Biochemist: Which surface of the target does this minibinder cover?

Structural biologist: An exposed strand edge and the helices beside it, on a CinA C-terminal domain-containing protein from unclassified Gammaproteobacteria. Structures and binding outcomes here are all computed, not measured.

Biochemist: The target sequence is MNEISQIIKKIKRLSESKKLMISSVESCTGGLISKLLTDFPGSSSFFDSAIVSYSNNSKIRLLNVSPNTLSAFGAVSDRVVIEMAENMIRISSCSIAIAVSGIMGPNSDDTDKPVGLVWICIMSSNGLCYTKSLNLKGSRKENREKTAHEGLTYLYDFLNQL

The starting binder is MEKLKIKLGKQLFDILTKEGIEVDEKELEKALKGMLKPGHTLHIPMKGKSLKAEIELKDEDNDKYVAPIEQDDKYATVSLKKKQ

Co-folded model of the target and the binder:
């Protein structure tokens, strides 16, 4: 059993026991976080929904992320992942939102930000949130997988400390 | 690390209170105790005046940390960074 599967089982157990519902808001991971969260039967007991907002326009249209925030800070920023998480909580039934945005490579996203930069936000429905960044060095595939792994680990850490 | 987070919470509470920002000290300590680690940032939704400050801390092993604090129109933001 791989490490991610163990993390998912722990997330499921903690979310069910604390009666928490989780949603994901993804960009660079393309749905991989939500796929992993739903790998086991019975995931509807703790998983509410996911939105994949891949383009900047979709972040505005689907998640109501501020156009000013996007233009000022770029899609791969703590400001944008906070807004993605805030808006996901408002439109869903989740208690906890995980949001990710990053540059997977091999090419940059036409900003001065490096390939491998990722921002992760874990936000509670009371508005309290935690952010971290990653500086990944792998292939596009490796960076997407590592982002999901780190995001799920961060989500587990949050649930475990409640 | 737990003693460091307690010290950080007390100093952060004092800074925010001195600036007239209403804050629940126990909720602040709970948030800091939870997940704040070096390299991570905590965002606490609260209204207040614009503020920038910095707290210097040491843990039980004498490792040095710095915690930049910012308040804007939505959040009090606390980062934790280990010093070289």
């Amino acid at each position: 059993m791989n490490e991610i599967s163990q993390i998912i089982k722990k997330i499921k157990r903690l979310s069910e026991s604390k009666k928490l519902m989780i949603s994901s808001v993804e960009s660079c991971t393309g749905g991989l976080i939500s796929k992993l969260l739903t790998d086991f039967p019975g995931s509807s007991s703790f998983f509410d929904s996911a939105i994949v907002s891949y383009s900047n326009n979709s972040k505005i249209r689907l998640l109501n992320v501020s156009p000013n925030t996007l233009s000022a800070f770029g899609a791969v920023s703590d400001r944008v992942v906070i807004e993605m998480a805030e808006n996901m909580i408002r439109i869903s039934s989740c208690s906890i939102a995980i949001a990710v945005s990053g540059i997977m490579g091999p090419n940059s996203d036409d900003t001065d930000k490096p390939v491998g930069l990722v921002w992760i936000c874990i936000m509670s429905s009371n508005g309290l949130c935690y952010t971290k960044s990653l500086n990944l060095k792998g292939s596009r595939k490796e960076n997407r997988e590592k982002t999901a792994h780190e995001g799920l680990t961060y989500l587990y850490d949050f649930l475990n400390q409640l | 690390m737990e003693k460091l987070k307690i010290k950080l919470g007390k100093q952060l509470f004092d800074i925010l209170t001195k600036e007239g920002i209403e804050v629940d000290e126990k909720e602040l300590e709970k948030a800091l105790k939870g997940m704040l680690k070096p390299g991570h940032t905590l965002h606490i939704p609260m209204k207040g005046k614009s503020l920038k400050a910095e707290i210097e801390l040491k843990d039980e092993d004498n490792d040095k940390y710095v915690a930049p604090i910012e308040q804007d129109d939505k959040y009090a933001t606390v980062s934790l960074k280990k010093k070289q």

How do they meet?

Structural biologist: In the model, the binder's first strand pairs with the target's, with backbone hydrogen bonds from Thr41 and His43 to target Thr131 and Cys129. Binder Met35 lies against an aromatic patch, and binder Tyr75 reaches a target helix.

Biochemist: The first trial makes Gly34→Arg, His43→Tyr and Pro45→Asp in the binder. What happens?

Structural biologist: Computed binding goes down sharply, and the binder cannot be placed reliably, so its new contacts are unknown. Loop residue Gly34 only grazes target Gln161, but His43 touches Ile82 and hydrogen-bonds to Thr131, while Pro45 rests on Gly127 and Leu128. A charge may suit that nonpolar spot poorly.

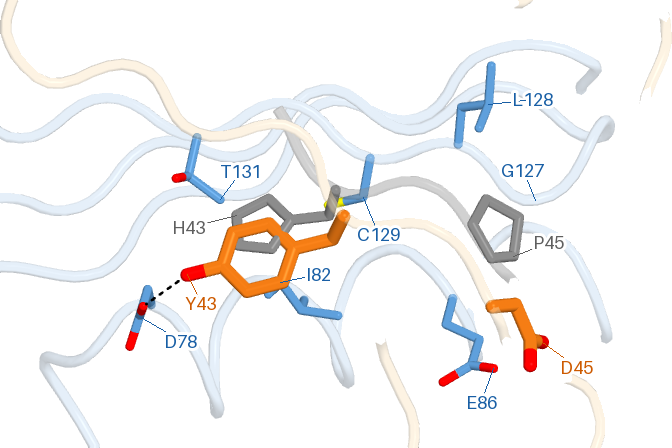
His43→Tyr and Pro45→Asp near target Ile82, Leu128 and Thr131, with old side chains gray, new ones orange and target residues blue. In every panel, a dashed line is a polar contact in that particular model; the discussion ignores those that don't recur across predictions.

Biochemist: What about Met35→Phe, Thr41→Ile and His43→Tyr?

Structural biologist: They are expected to hurt, though the pose is uncertain. The original loop methionine fits among target Tyr130, Tyr154, Asp157 and Phe158, where a rigid ring may adapt less easily. Both strand-pairing residues change too, so the cause is unresolved.

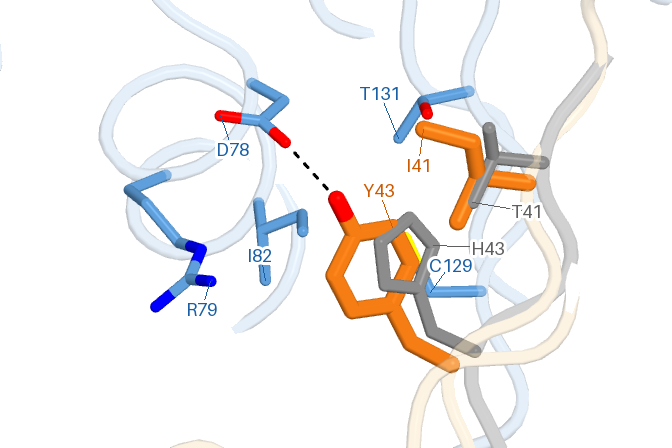
His43→Tyr and Thr41→Ile near target Ile82, Cys129 and Thr131.

Biochemist: And His43→Asp with Pro45→Ile?

Structural biologist: Computed binding drops steeply, with no dependable pose. Isoleucine keeps position 45 nonpolar but lacks proline's backbone constraint, and aspartate probably cannot cover target Ile82 as histidine does.

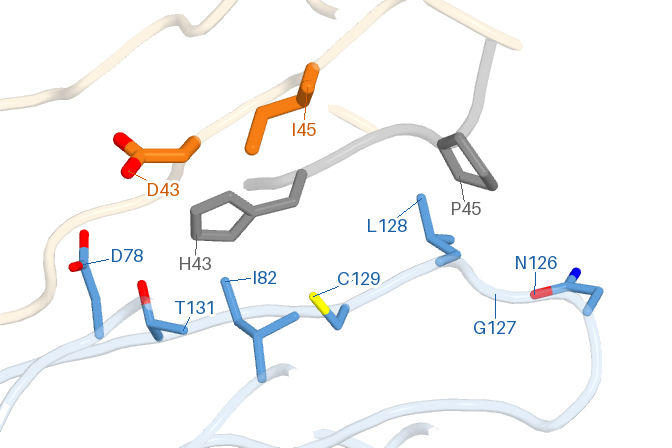
His43→Asp and Pro45→Ile laid onto the earlier pose, near target Ile82 and Leu128.

Biochemist: Suppose the substitutions are His43→Gln, Ile44→Met and Pro45→Asp.

Structural biologist: That is expected to hurt badly, and the arrangement is unclear. Glutamine can hydrogen-bond but has no ring, and both Ile44 and Pro45 normally touch target Leu128. Replacing all three may loosen this end of the strand.

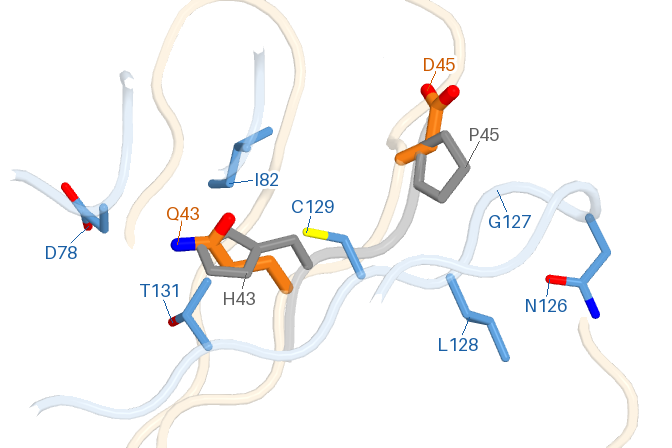
His43→Gln and Pro45→Asp near target Leu128, Cys129 and Thr131.

Biochemist: How do Met35→Tyr and His43→Phe fare?

Structural biologist: Computed binding falls a long way, without a trustworthy pose. Phenylalanine offers a ring but none of histidine's polar nitrogens, and tyrosine may crowd methionine's place beside target Tyr154 and Phe158. Either could be responsible.

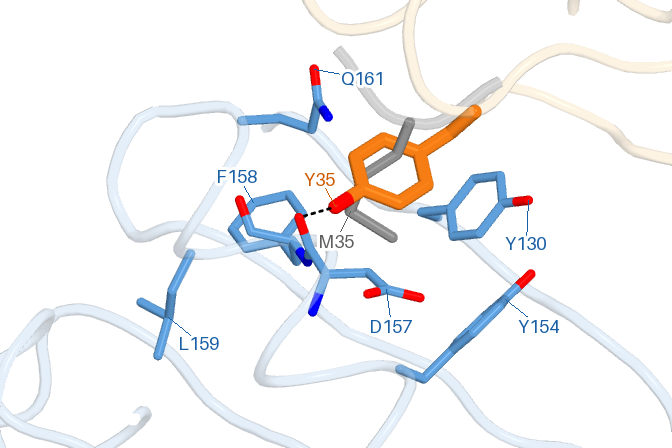
Met35→Tyr among target Tyr130, Tyr154 and Phe158.

Biochemist: What do Pro45→Tyr and Lys74→Gln do?

Structural biologist: They are expected to hurt greatly, and the binder's position is in doubt. Loop residue Lys74 only brushes target Glu86, though neutralizing it could remove some attraction. Proline's compact fit against target Gly127 and Leu128 may also be hard to replace.

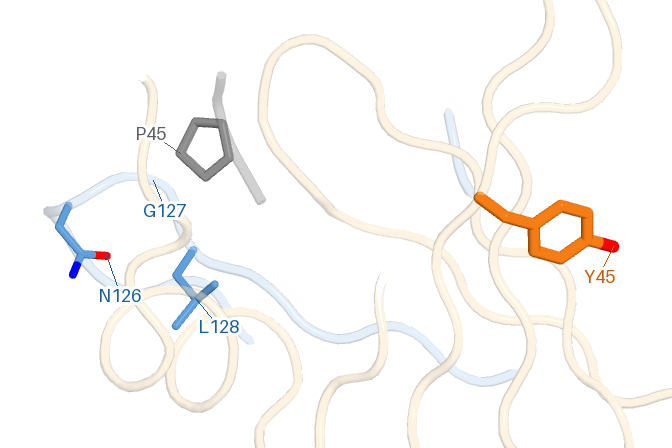
Pro45→Tyr laid onto the earlier pose, beside target Asn126, Gly127 and Leu128.

Biochemist: Take Leu42→His with Tyr75→Ile.

Structural biologist: Computed binding goes far down, leaving no reliable pose. Leu42 offers target Tyr130 a nonpolar surface, which histidine would make more polar. Tyr75, on the binder's fourth strand, touches target Ile82 and hydrogen-bonds to Glu86, a bond isoleucine's side chain cannot make.

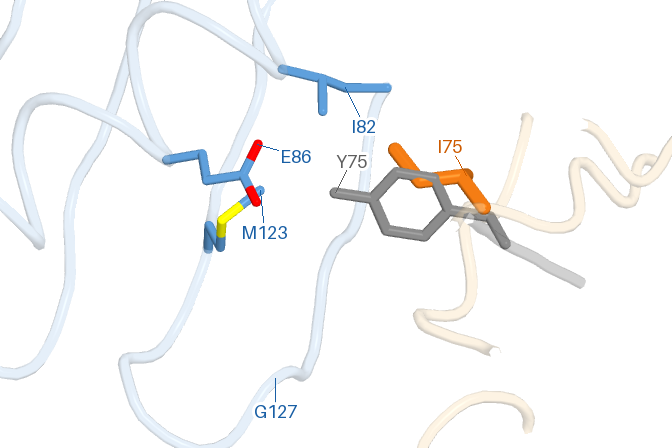
Tyr75→Ile near target Ile82 and Glu86.

Biochemist: And Gly39→Ala, Ile44→Ala and Lys74→Arg?

Structural biologist: These are expected to hurt, with the placement unsettled. Gly39 and Lys74 have only glancing contact with target Lys132 and Glu86, respectively. Trimming Ile44 plausibly uncovers target Leu128, but that substitution is not isolated.

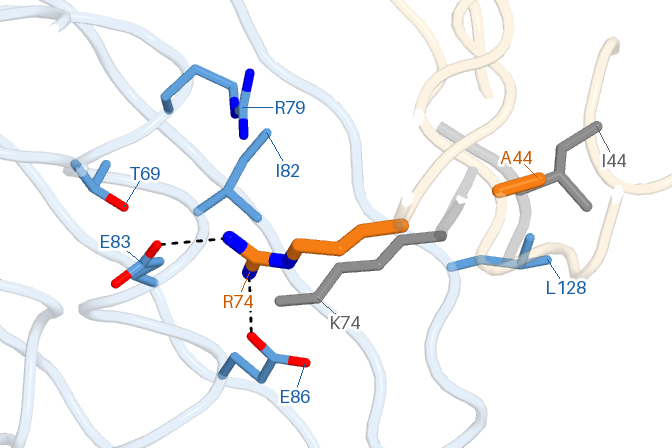
Lys74→Arg and Ile44→Ala with target Arg79, Glu86 and Leu128.

Biochemist: What comes of His40→Val and Asp72→Val?

Structural biologist: Computed binding goes up, and this becomes the running best. His40 touches target Lys132 and Tyr154, whereas valine keeps only the tyrosine. On the binder's third strand, Val72 reaches target Arg79, which aspartate does not steadily contact. Valine's branched side chain favors strands, so both substitutions may also steady the binder.

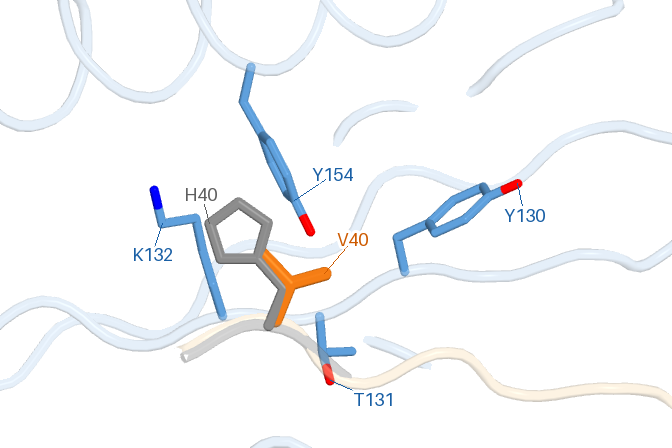
His40→Val near target Tyr130, Lys132 and Tyr154.

Biochemist: On that design, what about Ala53→Lys, Pro68→Ile and Ala76→Ile?

Structural biologist: They are expected to help, and all are carried forward. These strand positions have no lasting target contact before or after. Elsewhere, binder Met35 gains a backbone hydrogen bond to Gln161, Val40 reaches Tyr130 and Leu42 reaches Leu128, while Ala31 stops nestling against Tyr130 and Val72 against Arg79. The effect looks indirect, perhaps through a better-formed binder sheet.

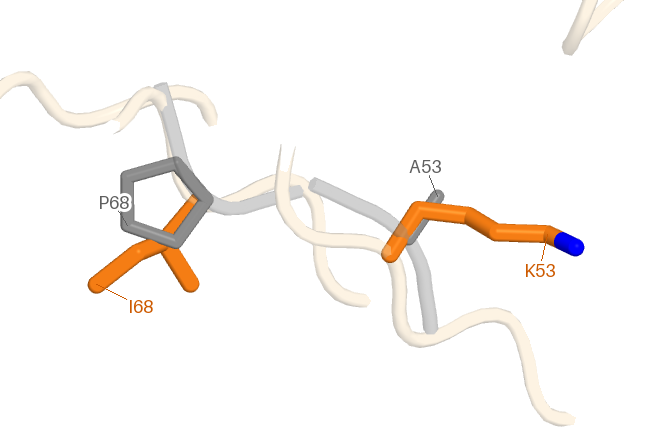
Ala53→Lys and Pro68→Ile, with no target residue close enough to draw.

Biochemist: Then Asp14→Glu and Met46→Leu?

Structural biologist: Computed binding rises, making this the running best. Neither position, in the first helix and a loop respectively, steadily touches the target with either residue. Binder Ala31 does gain contact with target Leu128. Glutamate generally suits helices better than aspartate, but the contacts explain little.

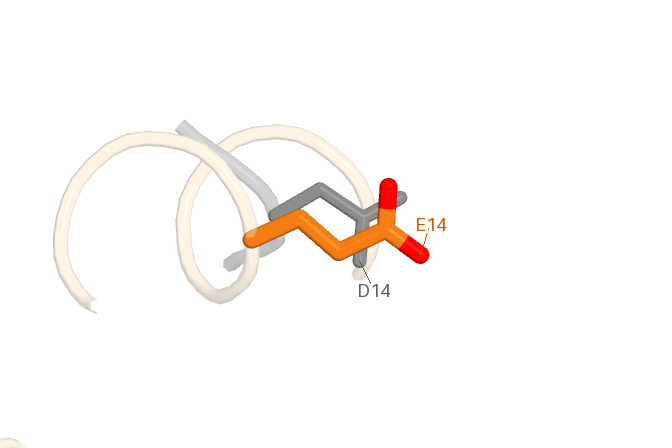
Asp14→Glu, with no target residue near enough to show.

Biochemist: How does that design take Lys30→Arg, Val40→Lys and Lys74→Arg?

Structural biologist: Computed binding plunges, and no pose is convincing. In the running best, Lys30 on the second helix touches target Leu162, Lys74 forms a salt bridge with Glu86, and Val40 meets Tyr130 and Tyr154. Lysine at 40 would bring positive charge near target Lys132, a possible repulsion.

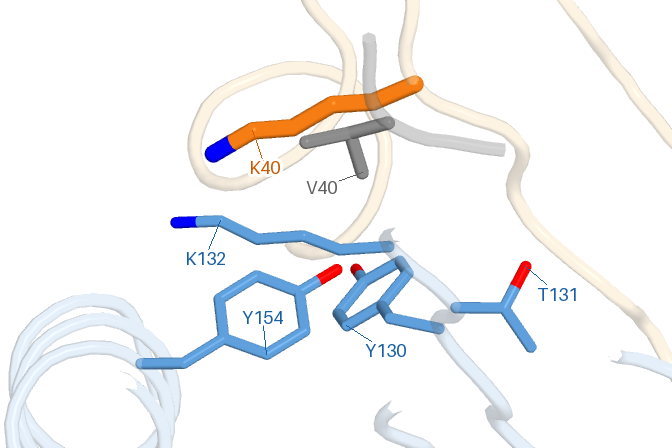
Val40→Lys near target Tyr130, Lys132 and Tyr154.

Biochemist: What about Ala31→Pro, Met35→Ile and Ile44→Thr?

Structural biologist: They are expected to hurt substantially. Yet each keeps its partners: position 31 with target Leu128 and Tyr130, 35 with the aromatic patch, and 44 with Leu128. Only binder Leu42 loses Leu128, which hardly explains so large a drop. Proline may strain the second helix, and threonine offers less nonpolar surface.

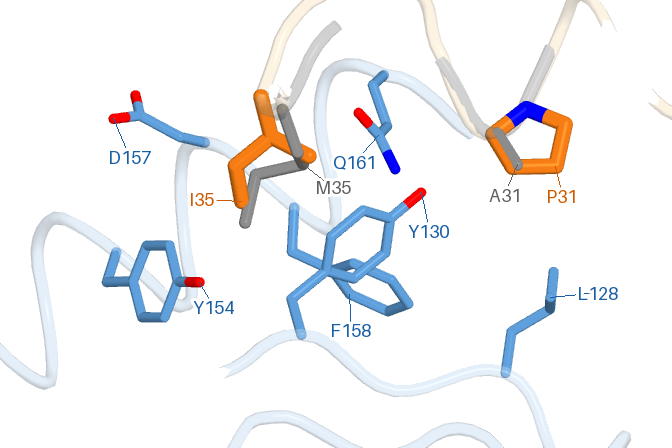
Met35→Ile and Ala31→Pro near target Leu128, Tyr130 and Phe158.

Biochemist: And Lys30→Arg, Leu42→Phe and His43→Arg?

Structural biologist: Computed binding goes down heavily, with the pose in doubt. The originals touch target Leu162, Leu128 with Tyr130, and Ile82 with the strand edge, respectively. Larger side chains at 42 and 43 could obstruct the pairing. Every variant replacing His43 fares worse, though always alongside other substitutions.

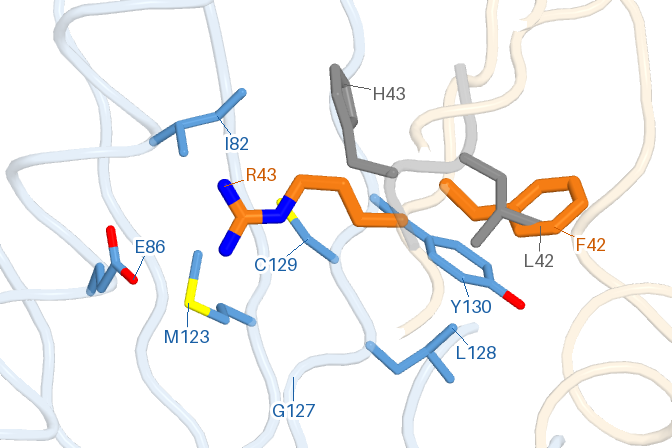
His43→Arg and Leu42→Phe near target Ile82, Leu128 and Tyr130.

Biochemist: What follows from Lys58→Thr and Val72→Asp?

Structural biologist: The pair is expected to hurt. Val72 only skims target Arg79, and the restored aspartate forms a salt bridge with it, while position 58, on the second strand, makes no steady contact either way. The new bridge may not repay the cost of dehydrating charges or losing a strand-favoring valine, although Thr58 could contribute.

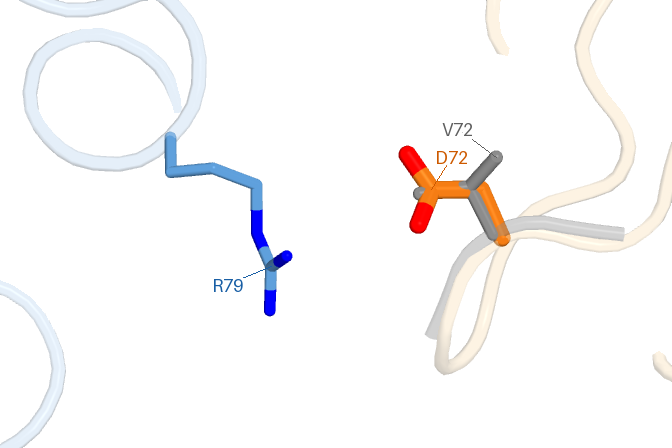
Val72→Asp beside target Arg79.

Biochemist: How about Val40→Met, Leu42→Met and Ile44→Arg?

Structural biologist: Computed binding falls sharply. Position 40 trades target Tyr130 for Lys132, Met42 loses Leu128, and Arg44 scarcely reaches it. Binder Lys30, Ala31 and Met35 also lose contact with Leu162, Leu128 and Asp157, respectively. This suggests that branched nonpolar residues cover the target strand better than long, flexible ones.

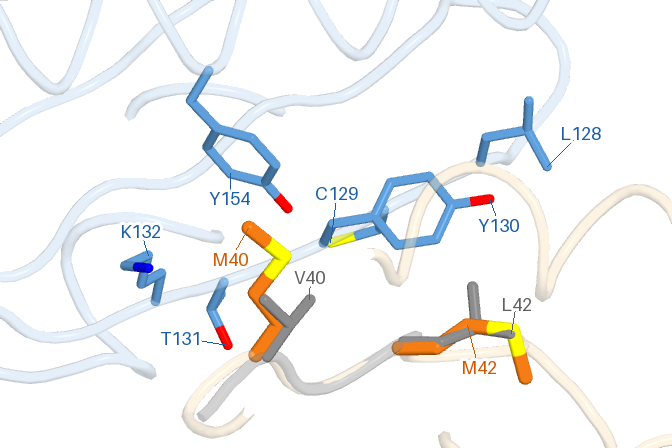
Val40→Met and Leu42→Met near target Leu128, Tyr130, Lys132 and Tyr154.

Biochemist: And Leu4→Lys, Met35→Leu and Tyr75→Trp?

Structural biologist: They are expected to hurt considerably. Position 4, in the first helix, stays off the interface, and Leu35 keeps methionine's partners. Trp75 retains target Ile82 and adds Met123 and Cys129, but loses the Glu86 hydrogen bond. Binder Lys30 leaves Leu162, Val72 gains Arg79, and Ala31 exchanges its Leu128 contact and Tyr130 hydrogen bond for simple contact with Tyr130. The bulkier ring may shift the binder.

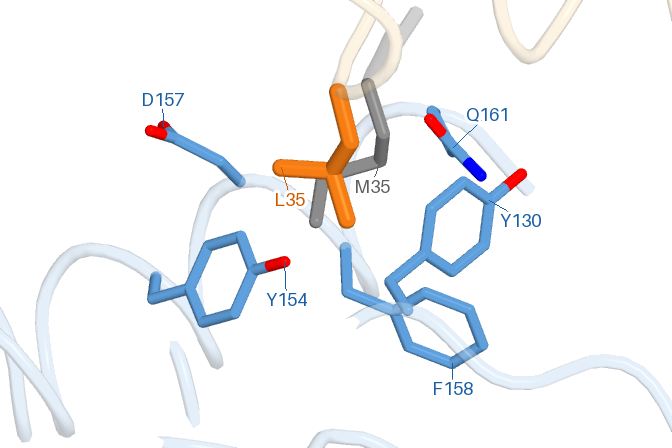
Met35→Leu among target Tyr130, Tyr154 and Phe158.

Biochemist: What of Thr41→Glu with Tyr75→Glu?

Structural biologist: Computed binding goes down steeply, without a credible pose. Thr41 pairs with target Thr131 through its backbone, and glutamate favors strands less. At 75, a negative charge replaces the hydrogen-bond donor to target Glu86, probably inviting repulsion.

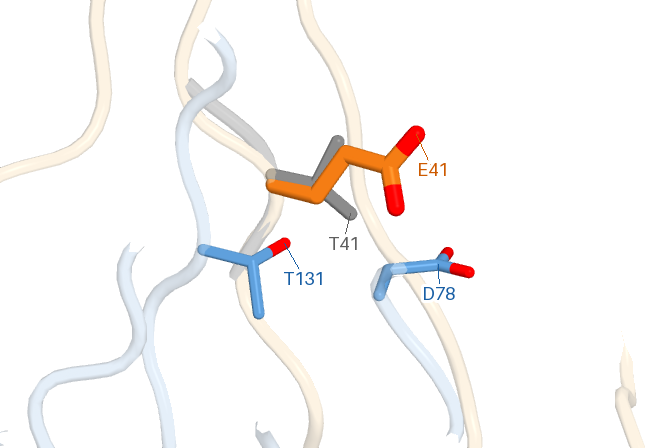
Thr41→Glu near target Asp78 and Thr131.

Biochemist: Which design is best overall?

Structural biologist: The one carrying Asp14→Glu, His40→Val, Met46→Leu, Ala53→Lys, Pro68→Ile, Asp72→Val and Ala76→Ile. Its predicted binding is far above the start's, and its interface is modelled with confidence.

Its sequence is MEKLKIKLGKQLFEILTKEGIEVDEKELEKALKGMLKPGVTLHIPLKGKSLKKEIELKDEDNDKYVAIIEQVDKYITVSLKKKQ

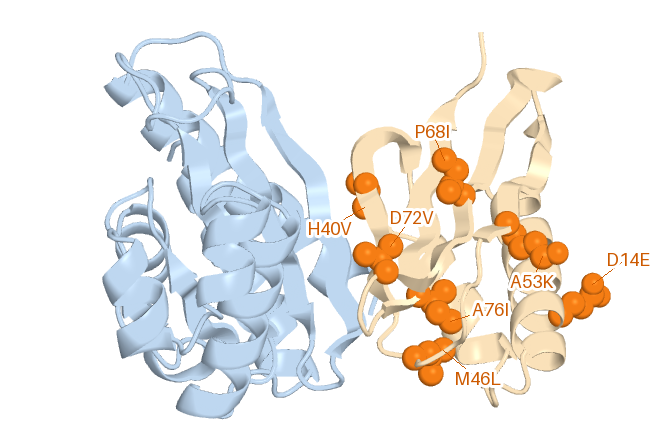
The final complex, with the target pale blue, the binder pale orange and side chains differing from the start as orange spheres.

Biochemist: So what does this target want?

Structural biologist: The predictions favor a binder strand paired with target Cys129 and Thr131 through Thr41 and His43, whose compact polar ring also covers Ile82. Binder Val40, Leu42, Ile44 and Pro45 supply nonpolar cover for target Leu128, Tyr130 and Tyr154, aided by a small Ala31, while flexible Met35 fits against Tyr154 and Phe158. On the flanks, binder Lys30 meets Leu162, and Tyr75 and Lys74 offer Glu86 a hydroxyl and a positive charge.

They disfavor charges along that strand, larger rings at 35, 42 or 75, and replacing His43 or Pro45, although substitutions come in groups and individual blame is inferred. Beyond the interface, they favor keeping those contacts and choosing residues that suit the binder's own strands and helices.